## Starting design

The target is a DUF6455 domain-containing protein from Rhodobacterales, and the binder is a nanobody.

Target sequence: MPIDFSVRPLGDPMHHFWLAQSMAKATGVDLVGAMQGGRIAQQDWADMITHCRGCAWAEGCAHWLDAQESGMADVPSDCVNAAVFTGLKT

Starting nanobody: QVQLVESGGGSVQAGGSLRLSCAASGSISSIIAAGWYRQAPGKQRELVAAINSFGMTMYADFVKGRFTISRDNAKNTVYLQMNSLKPEDTAVYYCKALLDEDPTIASYKDYWGQGTQVTVSS

Computed backbone of the complex, before any changes:
Amino acid sequence: MPIDFSVRPLGDPMHHFWLAQSMAKATGVDLVGAMQGGRIAQQDWADMITHCRGCAWAEGCAHWLDAQESGMADVPSDCVNAAVFTGLKT
Amino acid sequence: QVQLVESGGGSVQAGGSLRLSCAASGSISSIIAAGWYRQAPGKQRELVAAINSFGMTMYADFVKGRFTISRDNAKNTVYLQMNSLKPEDTAVYYCKALLDEDPTIASYKDYWGQGTQVTVSS
């Protein structure tokens, strides 16, 4: 489902797996631990990927991620899943 | 160097089944996610199914429950079980995988296999 005011085709799932998992790596979010600890369920992850696939910032996100070191970044406000990632960084 | 090697393709009658395999060979790398794509003559390559390192799956709408993606971490291999095959499923099937080649940088590296032919006759 697109997230902005215009209708957009959903992005390729593998690309958005890459974006979301790279975002977690860049920002130090432990997705595996969060799922094992019950902080997110598989459905929550699937919803995050669906939102990411509709993100208008996807090309910018990819470019930004290519410059990041593991664990060193704050979650960018342009990420459509920013609230989820920020909540998991406790 | 890492290579993705697909196998299991071939010819079957409509309604039949095939199981595709995708194994990473060469240097050892962690597979973070993997997927199957297909490309029929004259068409664009399209996603069939994807799976990530903690078992989350996604399927294209045309799959409609006929295909199942799975992984065997011990063999570093991803599978696509294809049931109830239709002539419309005829295509070259490609494996794509995302690997964690450098744990100090955020991004992952993607690789494509060379493809395996699936032919479904009526």
């Amino acid at each position: 489902m697109p997230i902005d005011f215009s209708v957009r085709p959903l992005g390729d799932p593998m690309h958005h797996f890459w974006l979301a998992q790279s975002m977690a790596k860049a920002t130090g979010v432990d997705l595996v631990g969060a799922m094992q600890g019950g902080r997110i369920a598989q459905q929550d992850w699937a919803d995050m990927i669906t939102h990411c696939r509709g993100c208008a910032w996807a090309e910018g996100c990819a470019h930004w991620l290519d410059a990041q070191e593991s664990g060193m970044a704050d979650v960018p406000s342009d990420c459509v899943n920013a609230a989820v990632f920020t909540g998991l960084k406790t | 160097q890492v290579q993705l090697v697909e196998s299991g393709g071939g010819s079957v009658q409509a309604g039949g089944s095939l199981r595709l395999s995708c194994a990473a060979s060469g240097s050892i790398s962690s597979i973070i996610a993997a997927g199957w794509y297909r490309q029929a003559p004259g068409k664009q390559r399209e996603l069939v199914a994807a799976i990530n390192s903690f078992g989350m799956t996604m399927y294209a709408d045309f799959v409609k429950g006929r295909f199942t993606i799975s992984r065997d971490n011990a063999k570093n291999t991803v599978y696509l079980q294809m049931n109830s095959l239709k002539p419309e499923d005829t295509a070259v099937y490609y494996c794509k995988a995302l690997l964690d080649e450098d744990p100090t940088i955020a991004s992952y590296k993607d690789y494509w296999g060379q493809g395996t032919q699936v032919t479904v006759s009526s």

All structures and outcomes come from computational prediction, and none has been checked by experiment. Residues are numbered sequentially along each chain, without an antibody numbering scheme.

The nanobody sits against a mostly helical surface. In CDR2, Phe54 rests on target Leu31, Val32, Met35 and Trp45, while Met56 and Met58 cover target Phe17 and Ile49. Binder Ala33, Ala50 and Leu98 gather around target Met14. In CDR3, Asp100 forms a salt bridge with target Lys25, Tyr108 lies against target Trp18, and the backbone hydrogen-bonds to target Gln68 and Ser70.

## Trial 1

Pro103→Val/Thr104→Ile leaves predicted affinity about the same, so the starting design remains the parent sequence. Pro103 only grazes the target, while Thr104 shares a backbone hydrogen bond with target Ser70. Neither replacement holds a steady contact and the pose shifts, suggesting that these side chains contribute little.

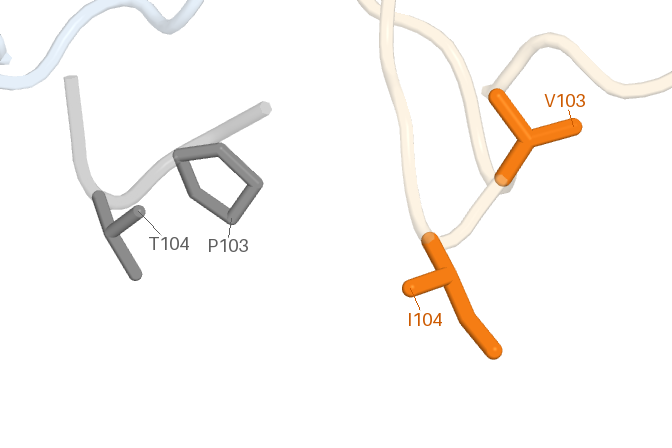
Pro103→Val/Thr104→Ile, with old side chains gray and new ones orange; target residues, blue in close-ups, are too distant to appear here. Only one of the repeated predictions is pictured each time, with dashes for its possible hydrogen bonds; only those that persist from model to model count as bonds in the text.

## Trial 2

Gly55→Tyr/Leu98→Met comes out level in the prediction and is not kept. Methionine touches target Met14 and Trp18 as leucine does, a conservative hydrophobic exchange. Gly55 brushes target Gln42, but tyrosine finds no lasting partner.

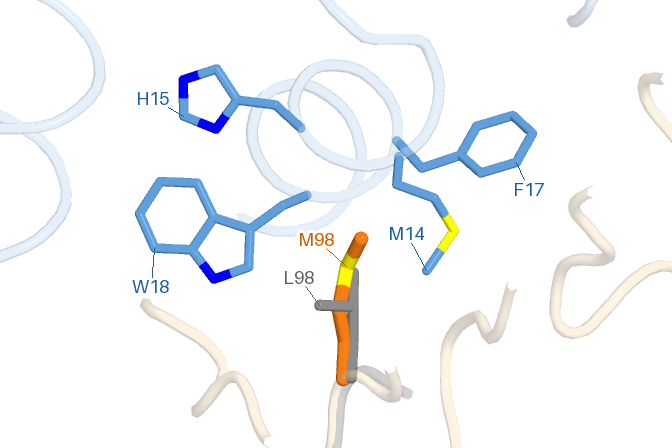
Leu98→Met beside target Met14, His15, Phe17 and Trp18.

## Trial 3

With Ala50→Leu/Met58→Asp, predicted affinity decreases. Position 50 still meets target Met14, but Asp58 loses methionine's contacts with target Pro13, Phe17 and Ile49. A short, charged side chain probably suits this nonpolar patch poorly, although the bulkier Leu50 may share the blame.

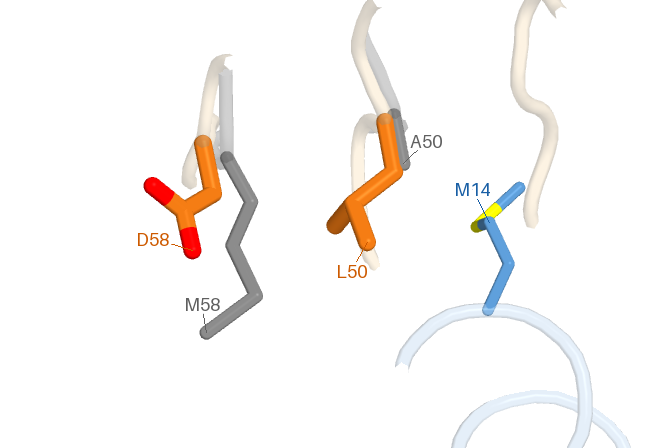
Ala50→Leu/Met58→Asp with target Met14.

## Trial 4

Ile32→Met/Phe54→Leu is predicted to stabilize the complex, and this design becomes the parent sequence. Met32 keeps the contact with target Gln21. Leu54 inherits the patch of target Leu31, Val32, Met35 and Trp45, along with a backbone hydrogen bond to target Gln42. The unchanged contacts do not explain the gain or show which substitution supplies it.

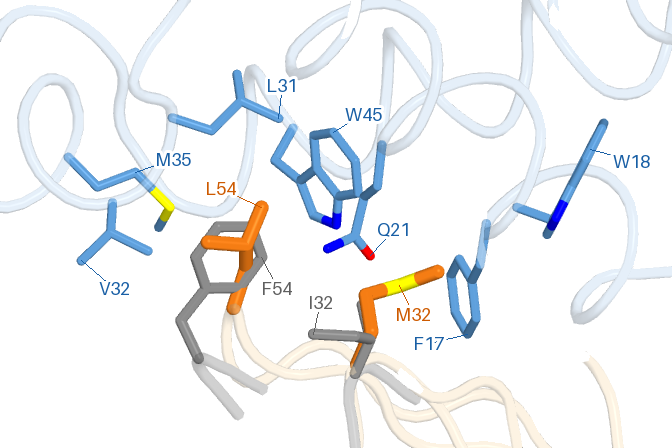
Ile32→Met/Phe54→Leu with target Gln21, Leu31, Val32, Met35 and Trp45.

## Trial 5

Predicted affinity increases with Ala34→Ser/Met56→Leu, and both substitutions are carried forward. Position 34 only skims target Met14 either way. Leu56 covers the same target residues as methionine (Phe17, Trp45, Ala46 and Ile49), and binder Met32 now reaches target Phe17. The less flexible leucine may fit this surface better, but its effect is not isolated.

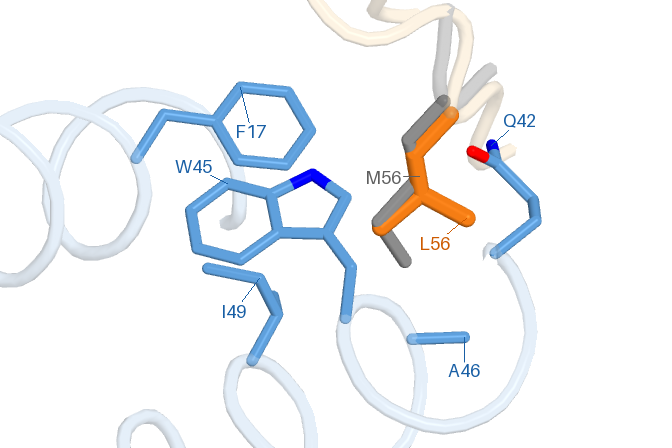
Met56→Leu against target Phe17, Gln42, Trp45, Ala46 and Ile49.

## Trial 6

Met58→Phe comes out behind in the prediction. In the parent sequence, Met58 touches target Pro13, Phe17, Ile49 and Arg53. The ring trades target Arg53 for Ala46, and the pose shifts. Hydrophobicity alone seems insufficient here, and a slender, flexible chain may follow the surface better.

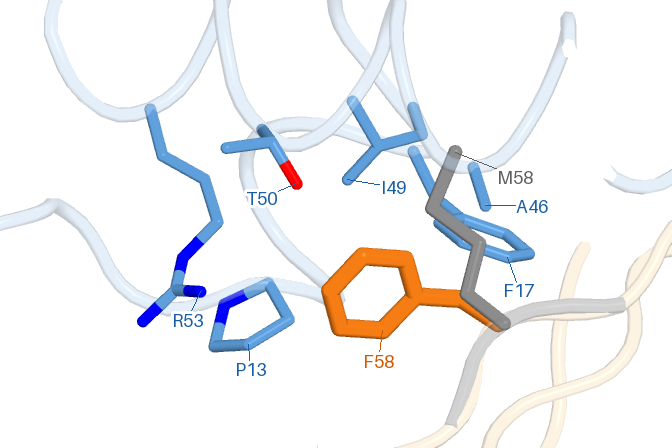
Met58→Phe among target Pro13, Phe17, Ala46, Ile49 and Arg53.

## Trial 7

Asp100→Asn/Ser107→Asn is predicted to destabilize the complex severely. Position 100 loses its salt bridge to target Lys25, position 107 leaves target Trp18, and the binder moves. Asparagine is close to aspartate in shape, so the missing charge is a plausible cause, though either substitution could contribute.

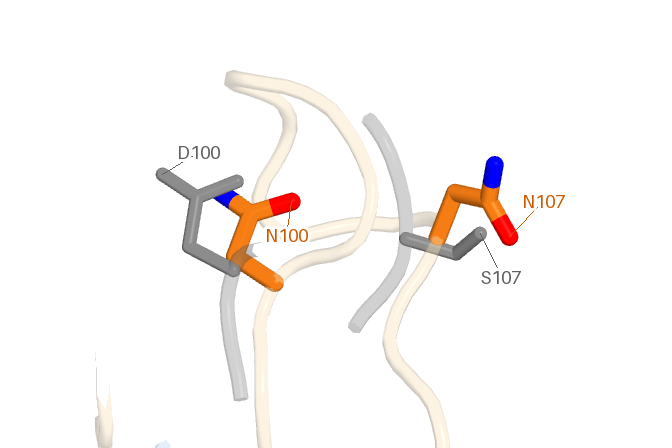
Asp100→Asn/Ser107→Asn, with no target residue near enough to draw.

## Trial 8

Leu54→Asn/Met58→Trp falls far behind in the prediction. Of leucine's hydrophobic partners, Asn54 keeps only target Val32, and the backbone bond to target Gln42 disappears. Trp58, like phenylalanine before it, loses target Arg53. A polar group on a greasy patch and an oversized ring may both be costly.

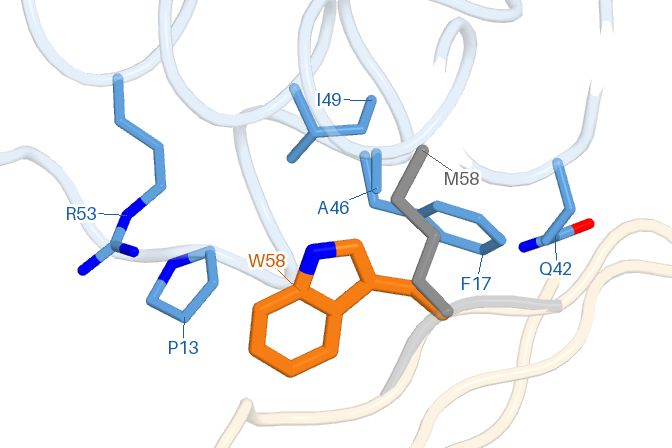
Met58→Trp near target Pro13, Phe17, Ile49 and Arg53.

## Trial 9

With Asp100→Gly, predicted affinity decreases sharply. The salt bridge to target Lys25 vanishes, glycine merely grazes target Trp18, and the pose changes. This single substitution shows that Asp100 matters in the model, probably because its charge anchors CDR3, although glycine may also loosen the loop.

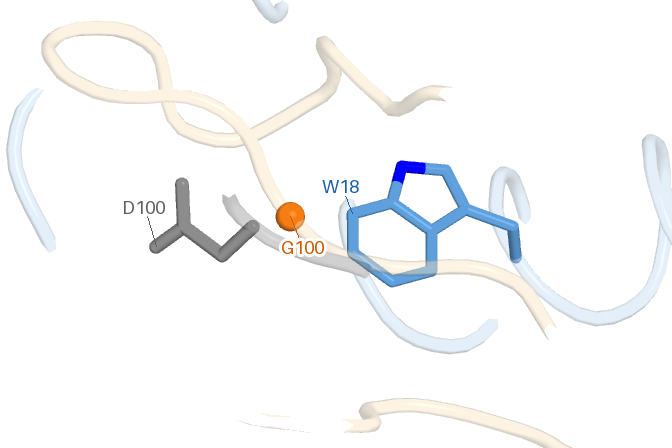
Asp100→Gly beside target Trp18.

## Trial 10

Gly55→Asn/Ala106→Trp makes no clear difference to predicted affinity, and the parent sequence stands. Asn55 gains a backbone hydrogen bond to target Gln42. Trp106 keeps alanine's contacts with target Ala26 and Gln68 and spreads onto target Lys25, Leu65 and Asp66. Meanwhile, binder Met32 loses target Phe17 and Gln21, which may offset the added surface.

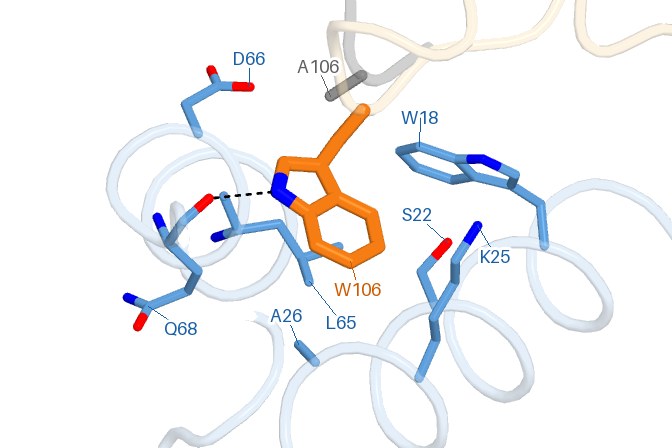
Ala106→Trp among target Ser22, Lys25, Ala26, Leu65, Asp66 and Gln68.

## Trial 11

Leu56→Arg/Asp100→Pro comes out far behind in the prediction. The binder cannot be placed reliably, so its new contacts are unknown. On chemical grounds, arginine brings charge to a hydrophobic site, while proline removes the partner of target Lys25 and constrains the backbone.

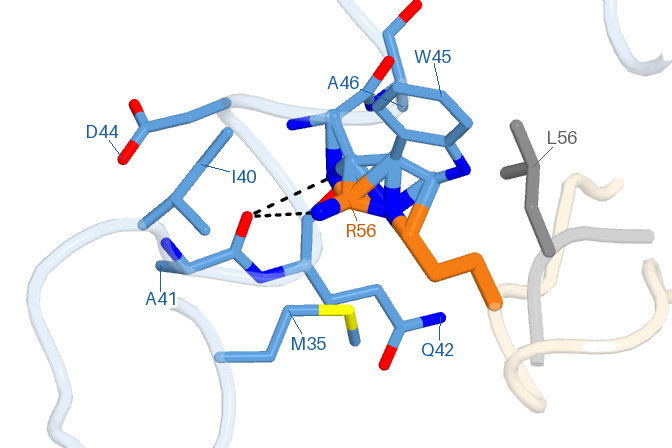
Leu56→Arg with target Met35, Gln42, Trp45 and Ala46.

## Trial 12

Predicted affinity decreases with Asp100→Gln/Asp102→Gln. Target Lys25 loses both the salt bridge from binder Asp100 and the backbone hydrogen bond from binder Asp102. Neither glutamine settles on the target in the shifted pose, again suggesting that a neutral amide cannot replace the acid at position 100.

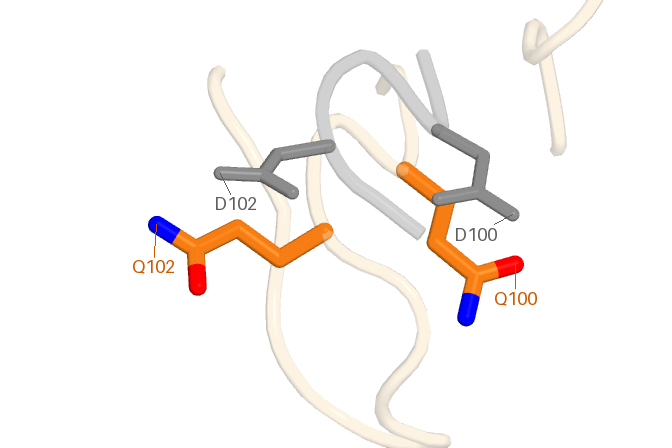
Asp100→Gln/Asp102→Gln, with no target residue within drawing range.

## Trial 13

Ala33→His is predicted to destabilize the complex greatly. Histidine retains alanine's contacts with target Met14 and Phe17 and adds target Trp18, but neighbouring binder Met32 loses target Phe17 and Gln21. The likely reason is crowding, with a polar ring wedged into space suited to a methyl group.

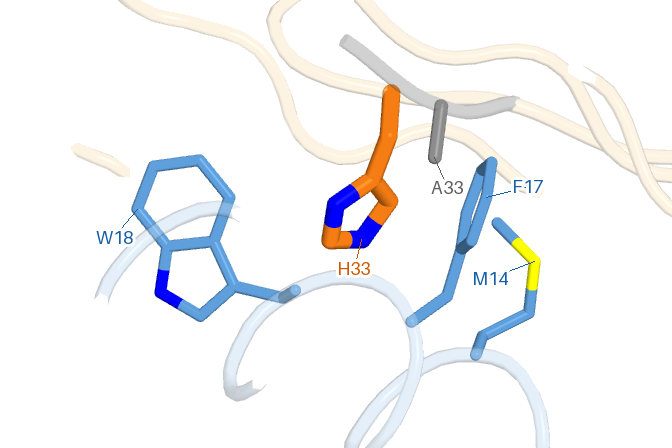
Ala33→His against target Met14, Phe17 and Trp18.

## Trial 14

Asn52→Asp comes out ahead in the prediction and joins the parent sequence. Aspartate keeps the contact with target Phe17 and the hydrogen bond to target Gln21, and now hydrogen-bonds to target Trp45, which asparagine only leans against. A carboxylate accepts hydrogen bonds through both oxygens, which plausibly lets it serve the glutamine amide and the indole NH together without added bulk.

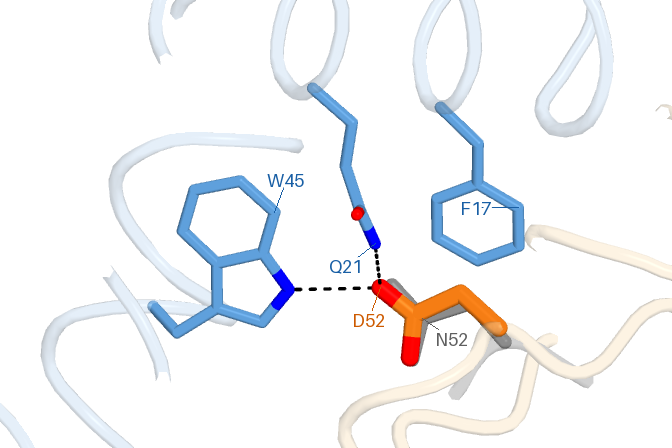
Asn52→Asp with target Phe17, Gln21 and Trp45.

## Trial 15

With Ala106→Trp alone, predicted affinity decreases. The ring reaches target Leu65, Glu69 and Ser70, but alanine's backbone hydrogen bonds to target Ser22 and Gln68 are lost. Those bonds may be worth more than the extra surface. The neutral result in trial 10 involves different residues at binder positions 52 and 55, so either could account for the difference.

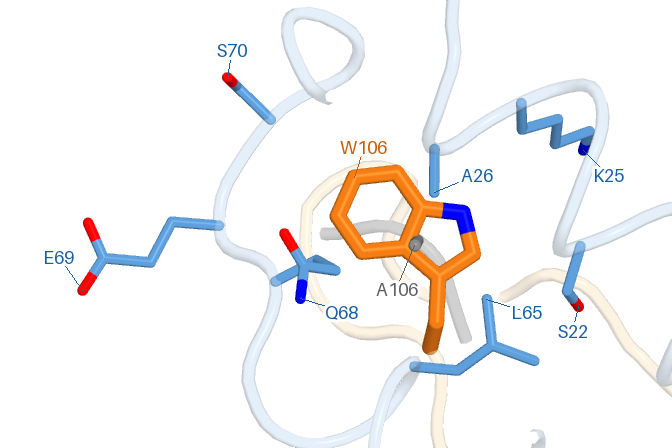
Ala106→Trp near target Ser22, Lys25, Ala26, Leu65, Gln68, Glu69 and Ser70.

## Trial 16

Ser34→Glu/Tyr108→Trp is predicted to destabilize the complex. Glu34, like serine, hardly reaches target Met14. Trp108 still lies along target Trp18, Gln21, Ser22 and Lys25, but exchanges a backbone hydrogen bond to target Trp18 for a bond to target Ser22. Either the larger ring or the new charge could be responsible.

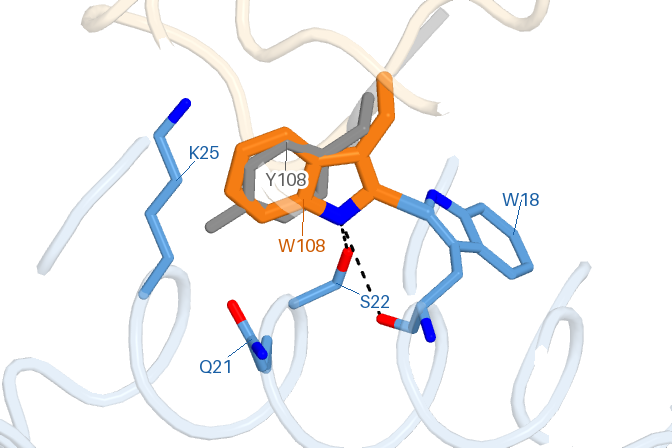
Tyr108→Trp along target Trp18, Gln21, Ser22 and Lys25.

## Final design

The best design carries Ile32→Met/Ala34→Ser/Asn52→Asp/Phe54→Leu/Met56→Leu. It comes out far ahead of the start in the prediction, with a confidently modelled interface.

Final nanobody: QVQLVESGGGSVQAGGSLRLSCAASGSISSIMASGWYRQAPGKQRELVAAIDSLGLTMYADFVKGRFTISRDNAKNTVYLQMNSLKPEDTAVYYCKALLDEDPTIASYKDYWGQGTQVTVSS

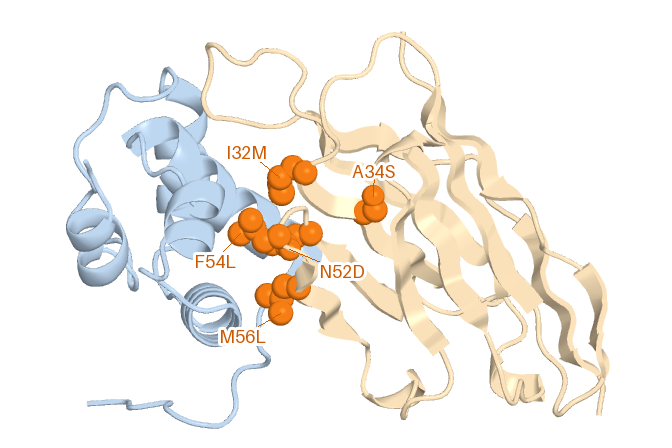
The final complex, with the target pale blue, the binder pale orange and side chains that differ from the start as orange spheres.

## What this target wants

The predictions favor a hydrophobic CDR2 face over target Phe17, Trp45 and their neighbours, with leucine at binder positions 54 and 56 and flexible methionine at 58. The leucines arrive alongside binder Met32 and Ser34, so credit belongs to each pair. Within this face, binder Asp52 offers a compact hydrogen-bond acceptor to target Gln21 and Trp45.

In CDR3, the predictions favor aspartate at 100 opposite target Lys25, tyrosine retained at 108, and alanine at 106, where the backbone bonds to the target. Binder position 33 also fares better with alanine than with histidine against target Met14 and Phe17.

The changes to avoid, by these predictions, are removing the charge at binder position 100 and placing rings at 33 or 58. Paired substitutions also argue, less firmly, against polar or charged residues at 54, 56 and 58. Larger side chains that touch more of this target bring no predicted gain here when they cost existing packing or backbone hydrogen bonds.